The target is a 4a-hydroxytetrahydrobiopterin dehydratase from Candidatus Amesbacteria.

Target sequence: MVDDWKPEKGKLVRELILEDFDAAVKLVNRIAVIAGELDHHPDIRIYDYKKLRIELYSHKEKRVTEKDWELAQRIEELLQFNGGQVKA

Starting nanobody, numbered sequentially along the chain: QVQLQESGGGLVQAGSSLRLACAATGSLLSFSLVGWYRQAPGKQRGMVAIINALGRTNYADSVKGRFTISRDNAKNTVYLQMNSLKPEDTATYYCHAERFYRDDNRVKIFEYWGQGTQVTVSS

Predicted starting complex, target first:
């Protein structure tokens, strides 16, 4: 949910944990497609093997803008939540 | 089990159209993304077109304006309409689906692939 994006030092931040490094890379690649469509790119860090930190900030405006929130919303739509459901 | 079955490939002349179909045994609404990838001999498999559960689409630059992805949720089928085919579109086309499961901050990704359908475009 977009509400899971937290303010931190003037940036909008999302922390996620994937199953492994390859899964984190795959999610990064999906995010890259969205960023290209919006012509607005996040800072992305994969760390601790499978953790993914995404930071949104508009460098030109030096603040979080509506483009950052749009990117956050698009990323959350990609992650479409199934309520912890299974592999059907 | 989730299964994906492609159909609609074939041999056609440059400038022709084809429509690929991918039938899924489960509900398309359960996938975060469904789409088409292609692989020509000696090349890496690459994205052609994808569509998410909300209907948002994305296309490879090489096919924009010529290819259209769509889905029919009632038939659990995803289509790729390919117009103005070129010899460089020759490849095996694979249906691909993925599910993202998010529980709090934990994300799992499951992927499913069809067996592929051959598209050959002669000049």
């Amino acid at each position: 949910m977009v509400d899971d994006w937290k303010p931190e030092k003037g940036k909008l931040v999302r922390e996620l944990i994937l199953e492994d490094f390859d899964a984190a890379v795959k999610l990064v690649n999906r995010i890259a497609v969205i960023a290209g469509e919006l012509d607005h790119h996040p800072d992305i860090r994969i760390y601790d093997y499978k953790k993914l930190r995404i930071e949104l900030y508009s460098h030109k405006e030096k603040r979080v803008t509506e483009k950052d929130w749009e990117l956050a919303q698009r990323i959350e739509e990609l992650l479409q939540f199934n309520g912890g459901q299974v592999k059907a | 089990q989730v299964q994906l079955q492609e159909s609609g490939g074939g041999l056609v002349q440059a400038g022709s159209s084809l429509r690929l179909a991918c039938a899924a045994t489960g509900s398309l609404l359960s996938f975060s993304l469904v789409g088409w990838y292609r692989q020509a001999p000696g090349k890496q498999r690459g994205m052609v077109a994808i569509i998410n559960a909300l209907g948002r689409t994305n296309y490879a630059d090489s096919v924009k304006g010529r290819f259209t992805i769509s889905r029919d949720n009632a038939k659990n089928t995803v289509y790729l309409q390919m117009n103005s085919l070129k010899p460089e579109d020759t490849a095996t086309y694979y249906c691909h689906a993925e599910r993202f499961y998010r529980d709090d901050n934990r994300v799992k990704i499951f992927e499913y692939w069809g067996q592929g359908t051959q598209v050959t475009v002669s000049s």

All structures and outcomes here are computed predictions, and none has been measured.

The first mutant changes Arg56 to Ala in the binder's CDR2, where the arginine lies against the target's Arg74. The replacement is predicted to strengthen binding and is carried forward. Ala56 only grazes target Val33 and Glu37, so the likely benefit is relief from having two positive charges side by side. The binder's Phe100 also gains a backbone hydrogen bond to target Gln80.

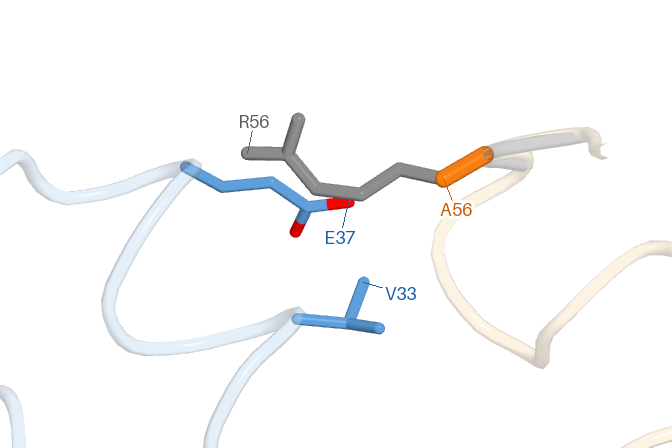
Arg56 to Ala near target Val33 and Glu37, with the old binder laid onto the new pose, the old side chain gray, the new one orange and target residues blue. Dashes in these pictures mark polar contacts in a single prediction; the text counts only contacts that most of the models share.

In CDR3, Lys108 rests on the target's Glu19, and the next mutant changes it to Arg. Predicted affinity is essentially unchanged, so lysine stays. The arginine forms a salt bridge with Glu19, but such pairs may gain little when they compete with water.

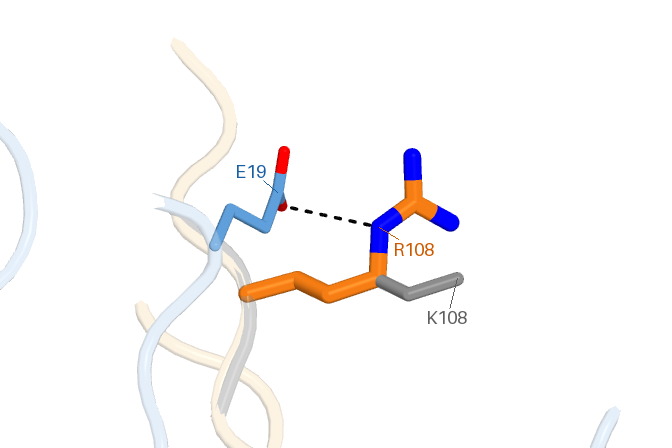
Lys108 to Arg beside target Glu19.

Lys108 to Arg is then combined with two other CDR3 replacements, Phe100 to Trp and Arg102 to Lys. Phe100 sits against target Lys26, Leu27, Arg30 and Leu79, while Arg102 makes salt bridges to target Asp4 and Glu76 and backbone bonds to Gln80 and Asn82. This mutant scores below the best design so far. The pose shifts, and although Trp100 reaches target Leu78 and Lys102 keeps the salt bridges, both lose their backbone bonds to Gln80. That loss may contribute, but no single replacement can be blamed.

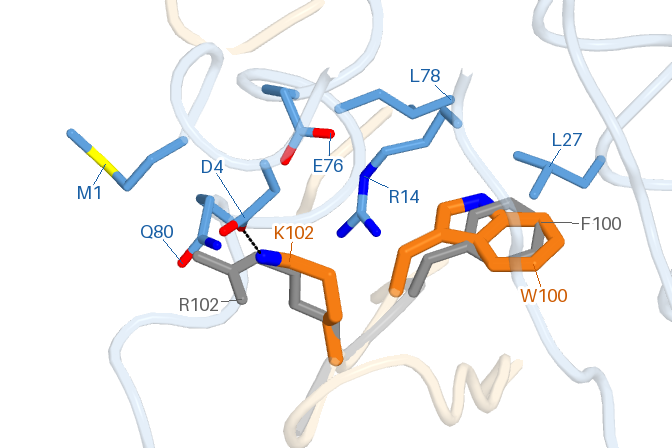
Arg102 to Lys and Phe100 to Trp, with target Asp4, Arg14, Leu27, Glu76, Leu78 and Gln80.

Another mutant changes Leu33 to Ile, Arg102 to Met and Val107 to Gly. Leu33, in CDR1, touches the target's Arg30. Val107 nestles among target Leu16, Leu18 and Leu79, and its backbone pairs with Ile17 in a target strand. Predicted affinity falls sharply, and the binder cannot be placed reliably. Methionine cannot make the salt bridges of Arg102, and glycine gives up the hydrophobic side chain at 107, so either could be responsible.

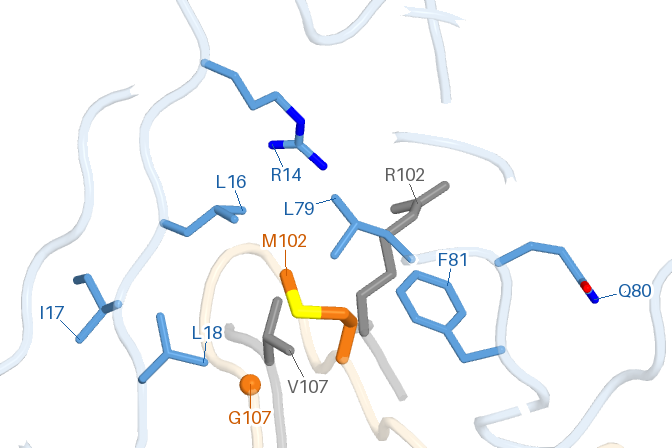
Arg102 to Met and Val107 to Gly, with target Arg14, Leu16, Ile17, Leu18 and Leu79.

Next come Ala56 to His, Asn105 to Ile and Glu111 to Gln. Ala56 has little contact, Asn105 hydrogen-bonds to target Arg14 and the Ile17 backbone, and Glu111 forms a salt bridge with target Lys26. The set is expected to hurt badly. Ile105 keeps the backbone pairing but cannot bond to Arg14, and neither His56 nor Gln111 holds a steady contact. The lost polar interactions are a plausible cause.

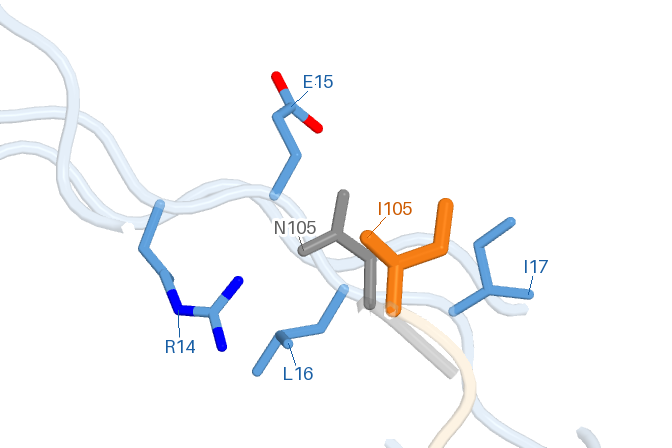
Asn105 to Ile beside target Arg14, Glu15, Leu16 and Ile17.

Ser32 to Asn, Leu33 to Phe and Val107 to Leu enlarge three side chains. Ser32 only brushes target Arg30 and Leu78, next to Leu33 on Arg30, while Val107 occupies the leucine patch. The mutant is predicted to weaken binding. Asn32 and Phe33 both engage target Leu78, but Leu107 trades target Leu16 for Leu27, and in the shifted pose the binder's Phe100 leaves target Lys26 and Arg30. The added bulk may displace packing that already works.

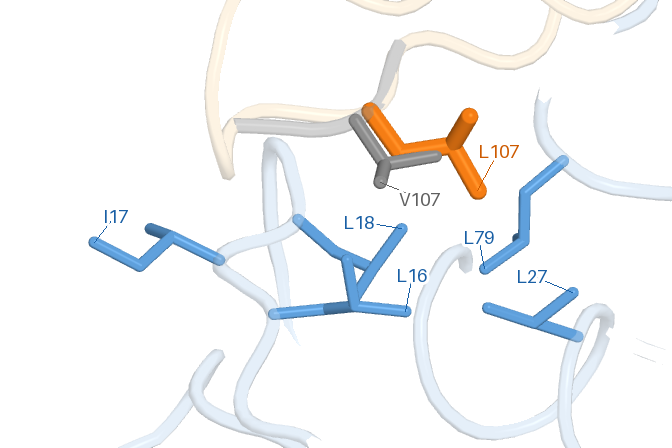
Val107 to Leu among target Leu16, Ile17, Leu18, Leu27 and Leu79.

Ser32 to Asn and Phe100 to Trp return alongside Tyr101 to Phe and Asp104 to Thr. Tyr101 lies on the target's Gln80 and Asn82, and Asp104 is only just within reach of its Arg14. This mutant scores far below the best design so far. No dependable pose emerges, so there are no contacts to explain the drop.

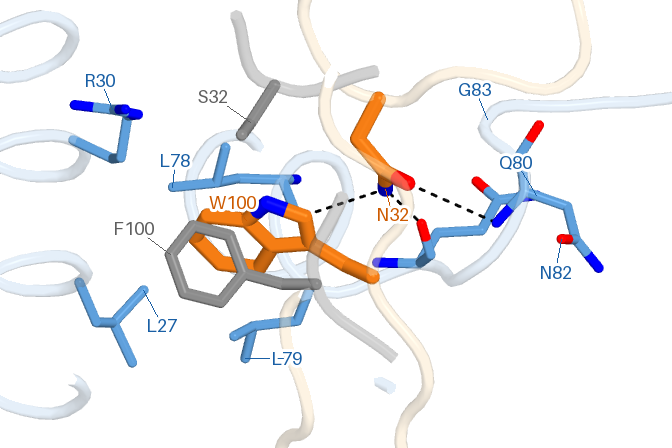
Phe100 to Trp and Ser32 to Asn, with target Leu27, Arg30, Leu78, Leu79 and Gln80.

A further CDR3 mutant carries Phe100 to Val, Asn105 to Glu and Ile109 to Asn. Phe100 and Ile109 both lean on a target helix, the isoleucine at Ala23 and Lys26, while Asn105 bonds to the neighboring strand. Predicted affinity falls steeply, and the binder's placement is uncertain. A smaller residue at 100 and a polar one at 109 would probably strip hydrophobic cover from that helix, though Glu105 may share the blame.

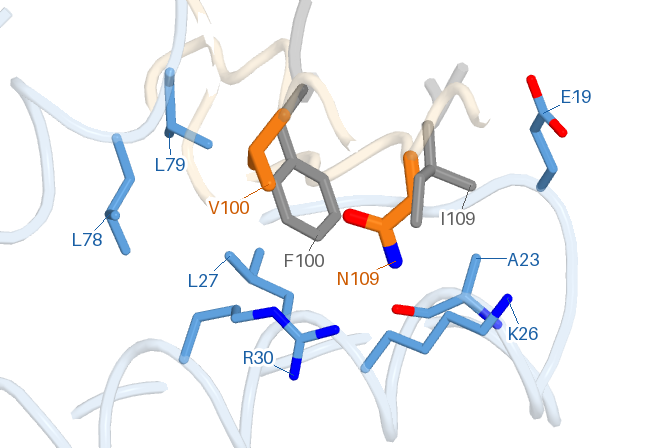
Phe100 to Val and Ile109 to Asn, laid onto the earlier design's pose, with target Ala23, Lys26, Leu27, Arg30 and Leu79.

Phe100 to Trp and Arg102 to Lys are now joined by Leu54 to Arg, at a CDR2 position that only skims target Ile34, Glu37 and Arg74. The combination is predicted to strengthen binding, and all three replacements are kept. In a shifted pose, Arg54 forms a salt bridge with target Glu77 and a hydrogen bond to the Lys87 backbone, despite lying near Arg74. Trp100 adds target Leu78, and Lys102 retains Asp4 and Glu76. Since the same CDR3 pair scores lower when accompanied by Arg108, Arg54 may make the difference, but it is not tested alone.

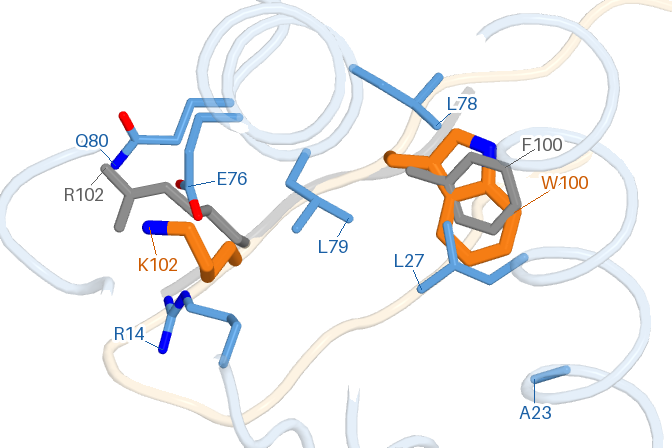
Arg102 to Lys and Phe100 to Trp, with target Arg14, Leu27, Glu76, Leu78, Leu79 and Gln80.

The following mutant changes Leu29 to Ile, Ala56 to Val and Tyr101 to Gln. Leu29, in CDR1, rests on target Gly83 and Gly84, while Ala56 and Tyr101 have only faint contact with target Glu37 and Leu79, respectively. It scores level with the best design so far and is not adopted. Ile29 leaves the glycines, Val56 settles on Glu37 and Gln101 stays marginal, so small gains and losses may cancel.

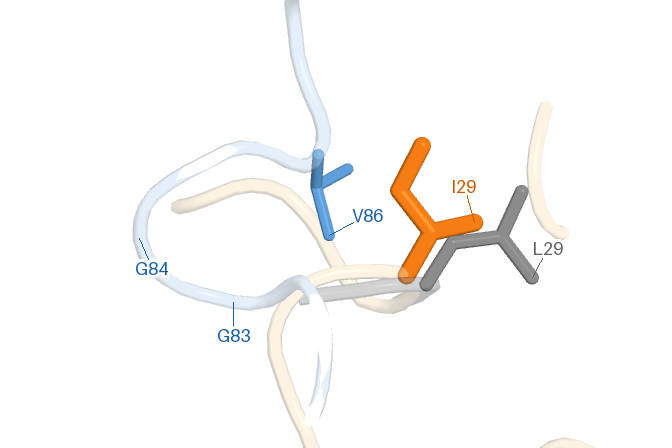
Leu29 to Ile near target Gly83, Gly84 and Val86.

Phe31 to Gly and Asp104 to Asn, at positions that hardly meet target Phe81 and Arg14, are tried with Val107 to Tyr in the leucine patch. The mutant is predicted to weaken binding greatly. Tyr107 bonds to target Arg14 but loses Leu18, the pose moves, and the binder's Lys102 parts from target Glu76. The ring may be too large for the site, although Gly31 could also loosen CDR1.

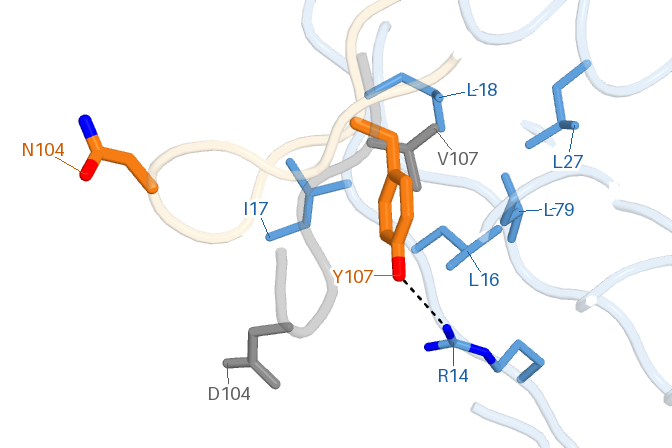
Val107 to Tyr and Asp104 to Asn, with target Arg14, Leu16, Ile17, Leu18 and Leu79.

Tyr101 to Asp is tested alone, where the tyrosine makes just a glancing contact with target Leu79. Predicted affinity holds steady, and tyrosine remains. Asp101 only brushes target Leu79 and Asn82. Swapping a ring for a charge without effect suggests that this side chain contributes little in the current pose.

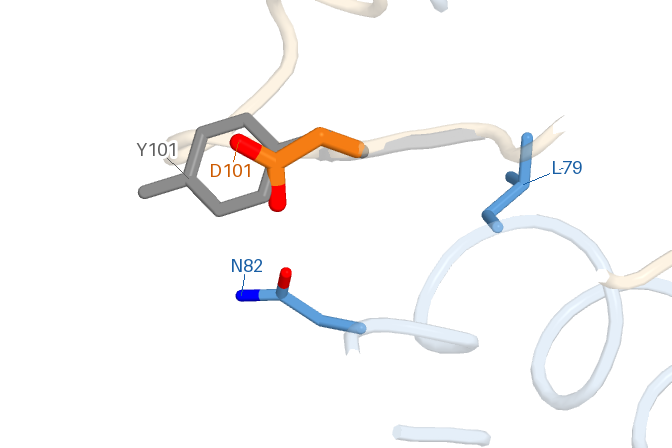
Tyr101 to Asp near target Leu79 and Asn82.

The next mutant combines Asn52 to Thr, Asp104 to Gly and Lys108 to Arg. Asn52 and Asp104 sit at the fringe of target Glu37 and Arg14, respectively, and Lys108 lies on Glu19. Predicted affinity rises, making this the best design so far. Thr52 and Gly104 touch little, Arg108 bridges to Glu19, and the binder's Ser32 and Tyr37 gain hydrogen bonds to the target's Leu78 backbone and Arg30. Arg108 alone was neutral earlier, so the gain may come from subtle resettling of the loops.

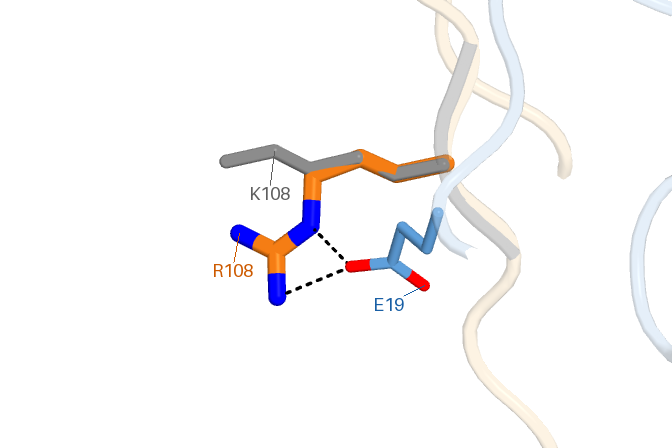
Lys108 to Arg with target Glu19.

From there, a mutant makes Ala53 to Asn, Arg99 to Leu, Tyr101 to Thr and Phe110 to Tyr. Ala53 has no stable partner, while the other three lie along the target's C-terminal tail: Arg99 on Phe81, Tyr101 on Phe81 and Val86, and Phe110 on Ala88. The set is expected to help and is carried forward. Asn53 hydrogen-bonds to the backbone of target Glu77, Leu99 and Thr101 meet Gln80 and Asn82, and Tyr110 makes no lasting contact. The binder's Lys102 also gains bonds to the target backbone at Glu76 and Leu79. A firmer hold on this helix end is a plausible reason, with the credit undivided.

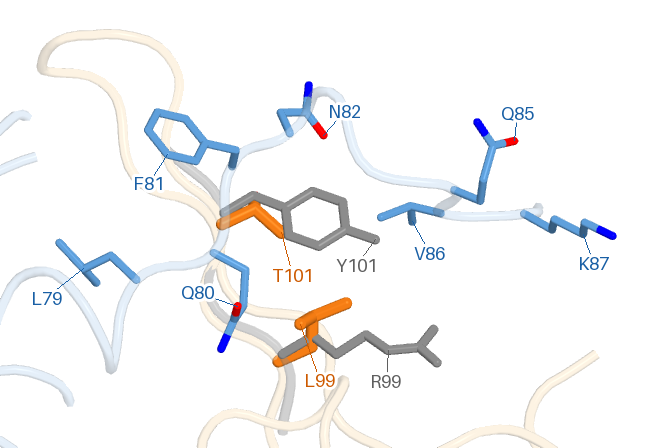
Tyr101 to Thr and Arg99 to Leu, with target Gln80, Phe81, Asn82 and Val86.

Phe31 to Leu, Leu33 to Tyr, Ala56 to Tyr and Lys102 to Asn follow. Phe31 grazes target Gln80, Leu33 and Ala56 rest on Arg30 and Glu37, and Lys102 holds the salt bridge to Glu76. This mutant scores far below the best design so far. Both tyrosines add contacts and Asn102 bonds extensively to the target backbone, but the Glu76 salt bridge is gone, as is the bond from binder Asn105 to target Arg14. The lost charge at 102 may matter, as may crowding by the rings.

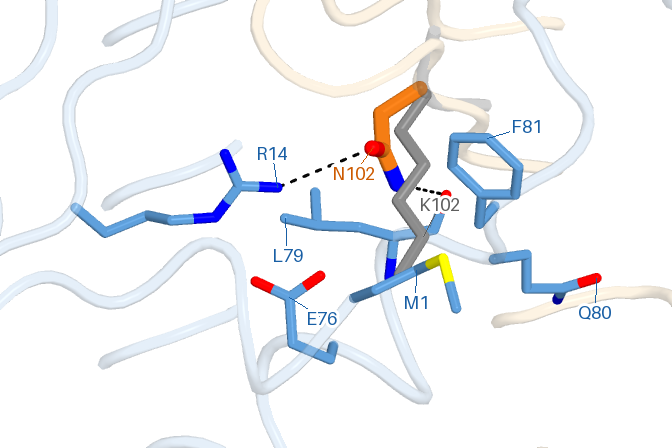
Lys102 to Asn, with target Arg14, Glu76, Leu79, Gln80 and Phe81.

Another mutant changes Thr52 to Ser, Asp103 to Leu and Arg108 to Leu. Thr52 lightly touches target Val33 and Arg74, Asp103 has no regular partner, and Arg108 pairs with Glu19. The replacements are expected to hurt substantially. Leu108 still touches Glu19 but offers it no countercharge, Leu103 skims target Asn82 and Ser52 loses contact. Hydrophobic residues may suit this polar rim poorly, though the contacts do not fully explain so large a drop.

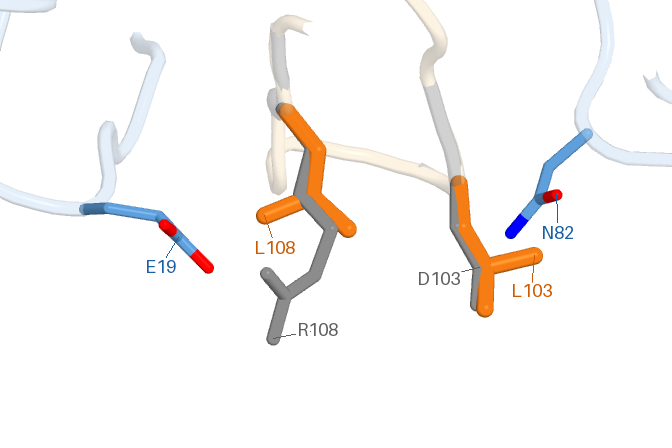
Arg108 to Leu and Asp103 to Leu, with target Glu19 and Asn82.

Arg54 to Gly, Asn58 to Ala and Thr101 to Leu replace residues that contact target Glu77 and Arg74, Val33, and Asn82, respectively. Predicted binding is about the same, and the mutant is set aside. Gly54 forfeits the salt bridge but bonds to Arg74 through its backbone, Ala58 keeps Val33, and Leu101 adds Gln80. The binder's Thr52 and Ala56 also gain contacts with the target's helices, so closer CDR2 packing may compensate for the arginine.

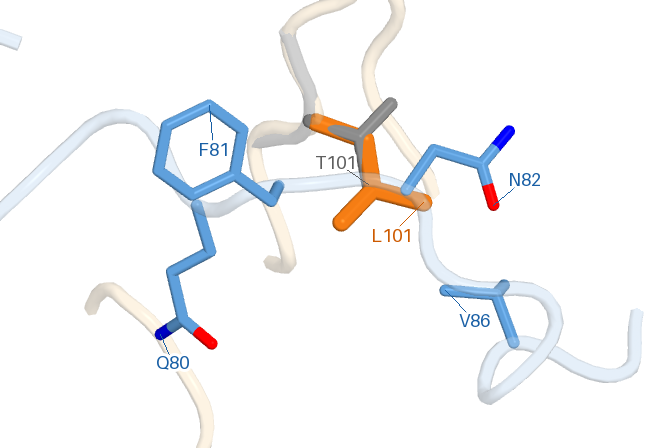
Thr101 to Leu, with target Gln80, Phe81, Asn82 and Val86.

Leu28 to Ile, Arg106 to Tyr and Arg108 to Lys are tried together. Leu28 has no steady contact, Arg106 brushes target Ile17, and Arg108 bridges to Glu19. The mutant scores on a par with the best design so far and is not kept. Ile28 stays clear of the target, Tyr106 lies against Ile17, and Lys108 touches Glu19 without the salt bridge. This fits the earlier sign that lysine and arginine serve about equally at 108.

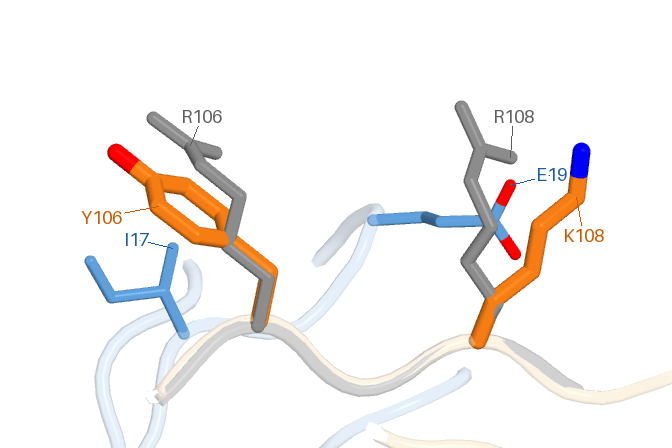
Arg108 to Lys and Arg106 to Tyr, with target Ile17 and Glu19.

The best design overall has a confidently modelled interface and is predicted to bind far more strongly than the start. It carries Thr52, Asn53, Arg54, Ala56, Leu99, Trp100, Thr101, Lys102, Gly104, Arg108 and Tyr110.

Final sequence: QVQLQESGGGLVQAGSSLRLACAATGSLLSFSLVGWYRQAPGKQRGMVAIITNRGATNYADSVKGRFTISRDNAKNTVYLQMNSLKPEDTATYYCHAELWTKDGNRVRIYEYWGQGTQVTVSS

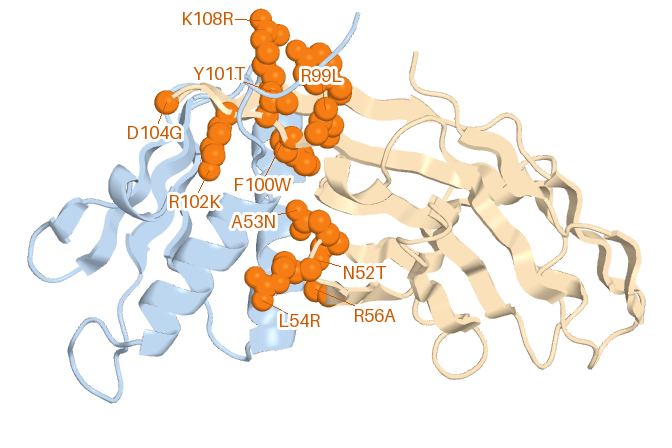
The final complex, with the target pale blue, the binder pale orange and side chains that differ from the start as orange spheres.

For this target, the predictions favor a CDR3 that pairs its backbone with target Ile17 and covers the adjoining leucines. They favor an aromatic residue at binder position 100 against target Leu27 and Leu79, and a compact valine at 107 among Leu16, Leu18 and Leu79. Around that core, the preferred designs place lysine or arginine at 102 for target Glu76 and at 108 for Glu19, asparagine at 105 for Arg14, and glutamates at 98 and 111 for Arg30 and Lys26. Most of this evidence comes from combined replacements, and Glu98 is never varied.

In CDR2, a small neutral residue is favored at 56, and positions 54 and 101 of the binder appear tolerant. The predictions argue against arginine at 56 beside target Arg74 and, less directly, against rings at 33, resizing Val107, or removing the charge at 102, 108 or 111.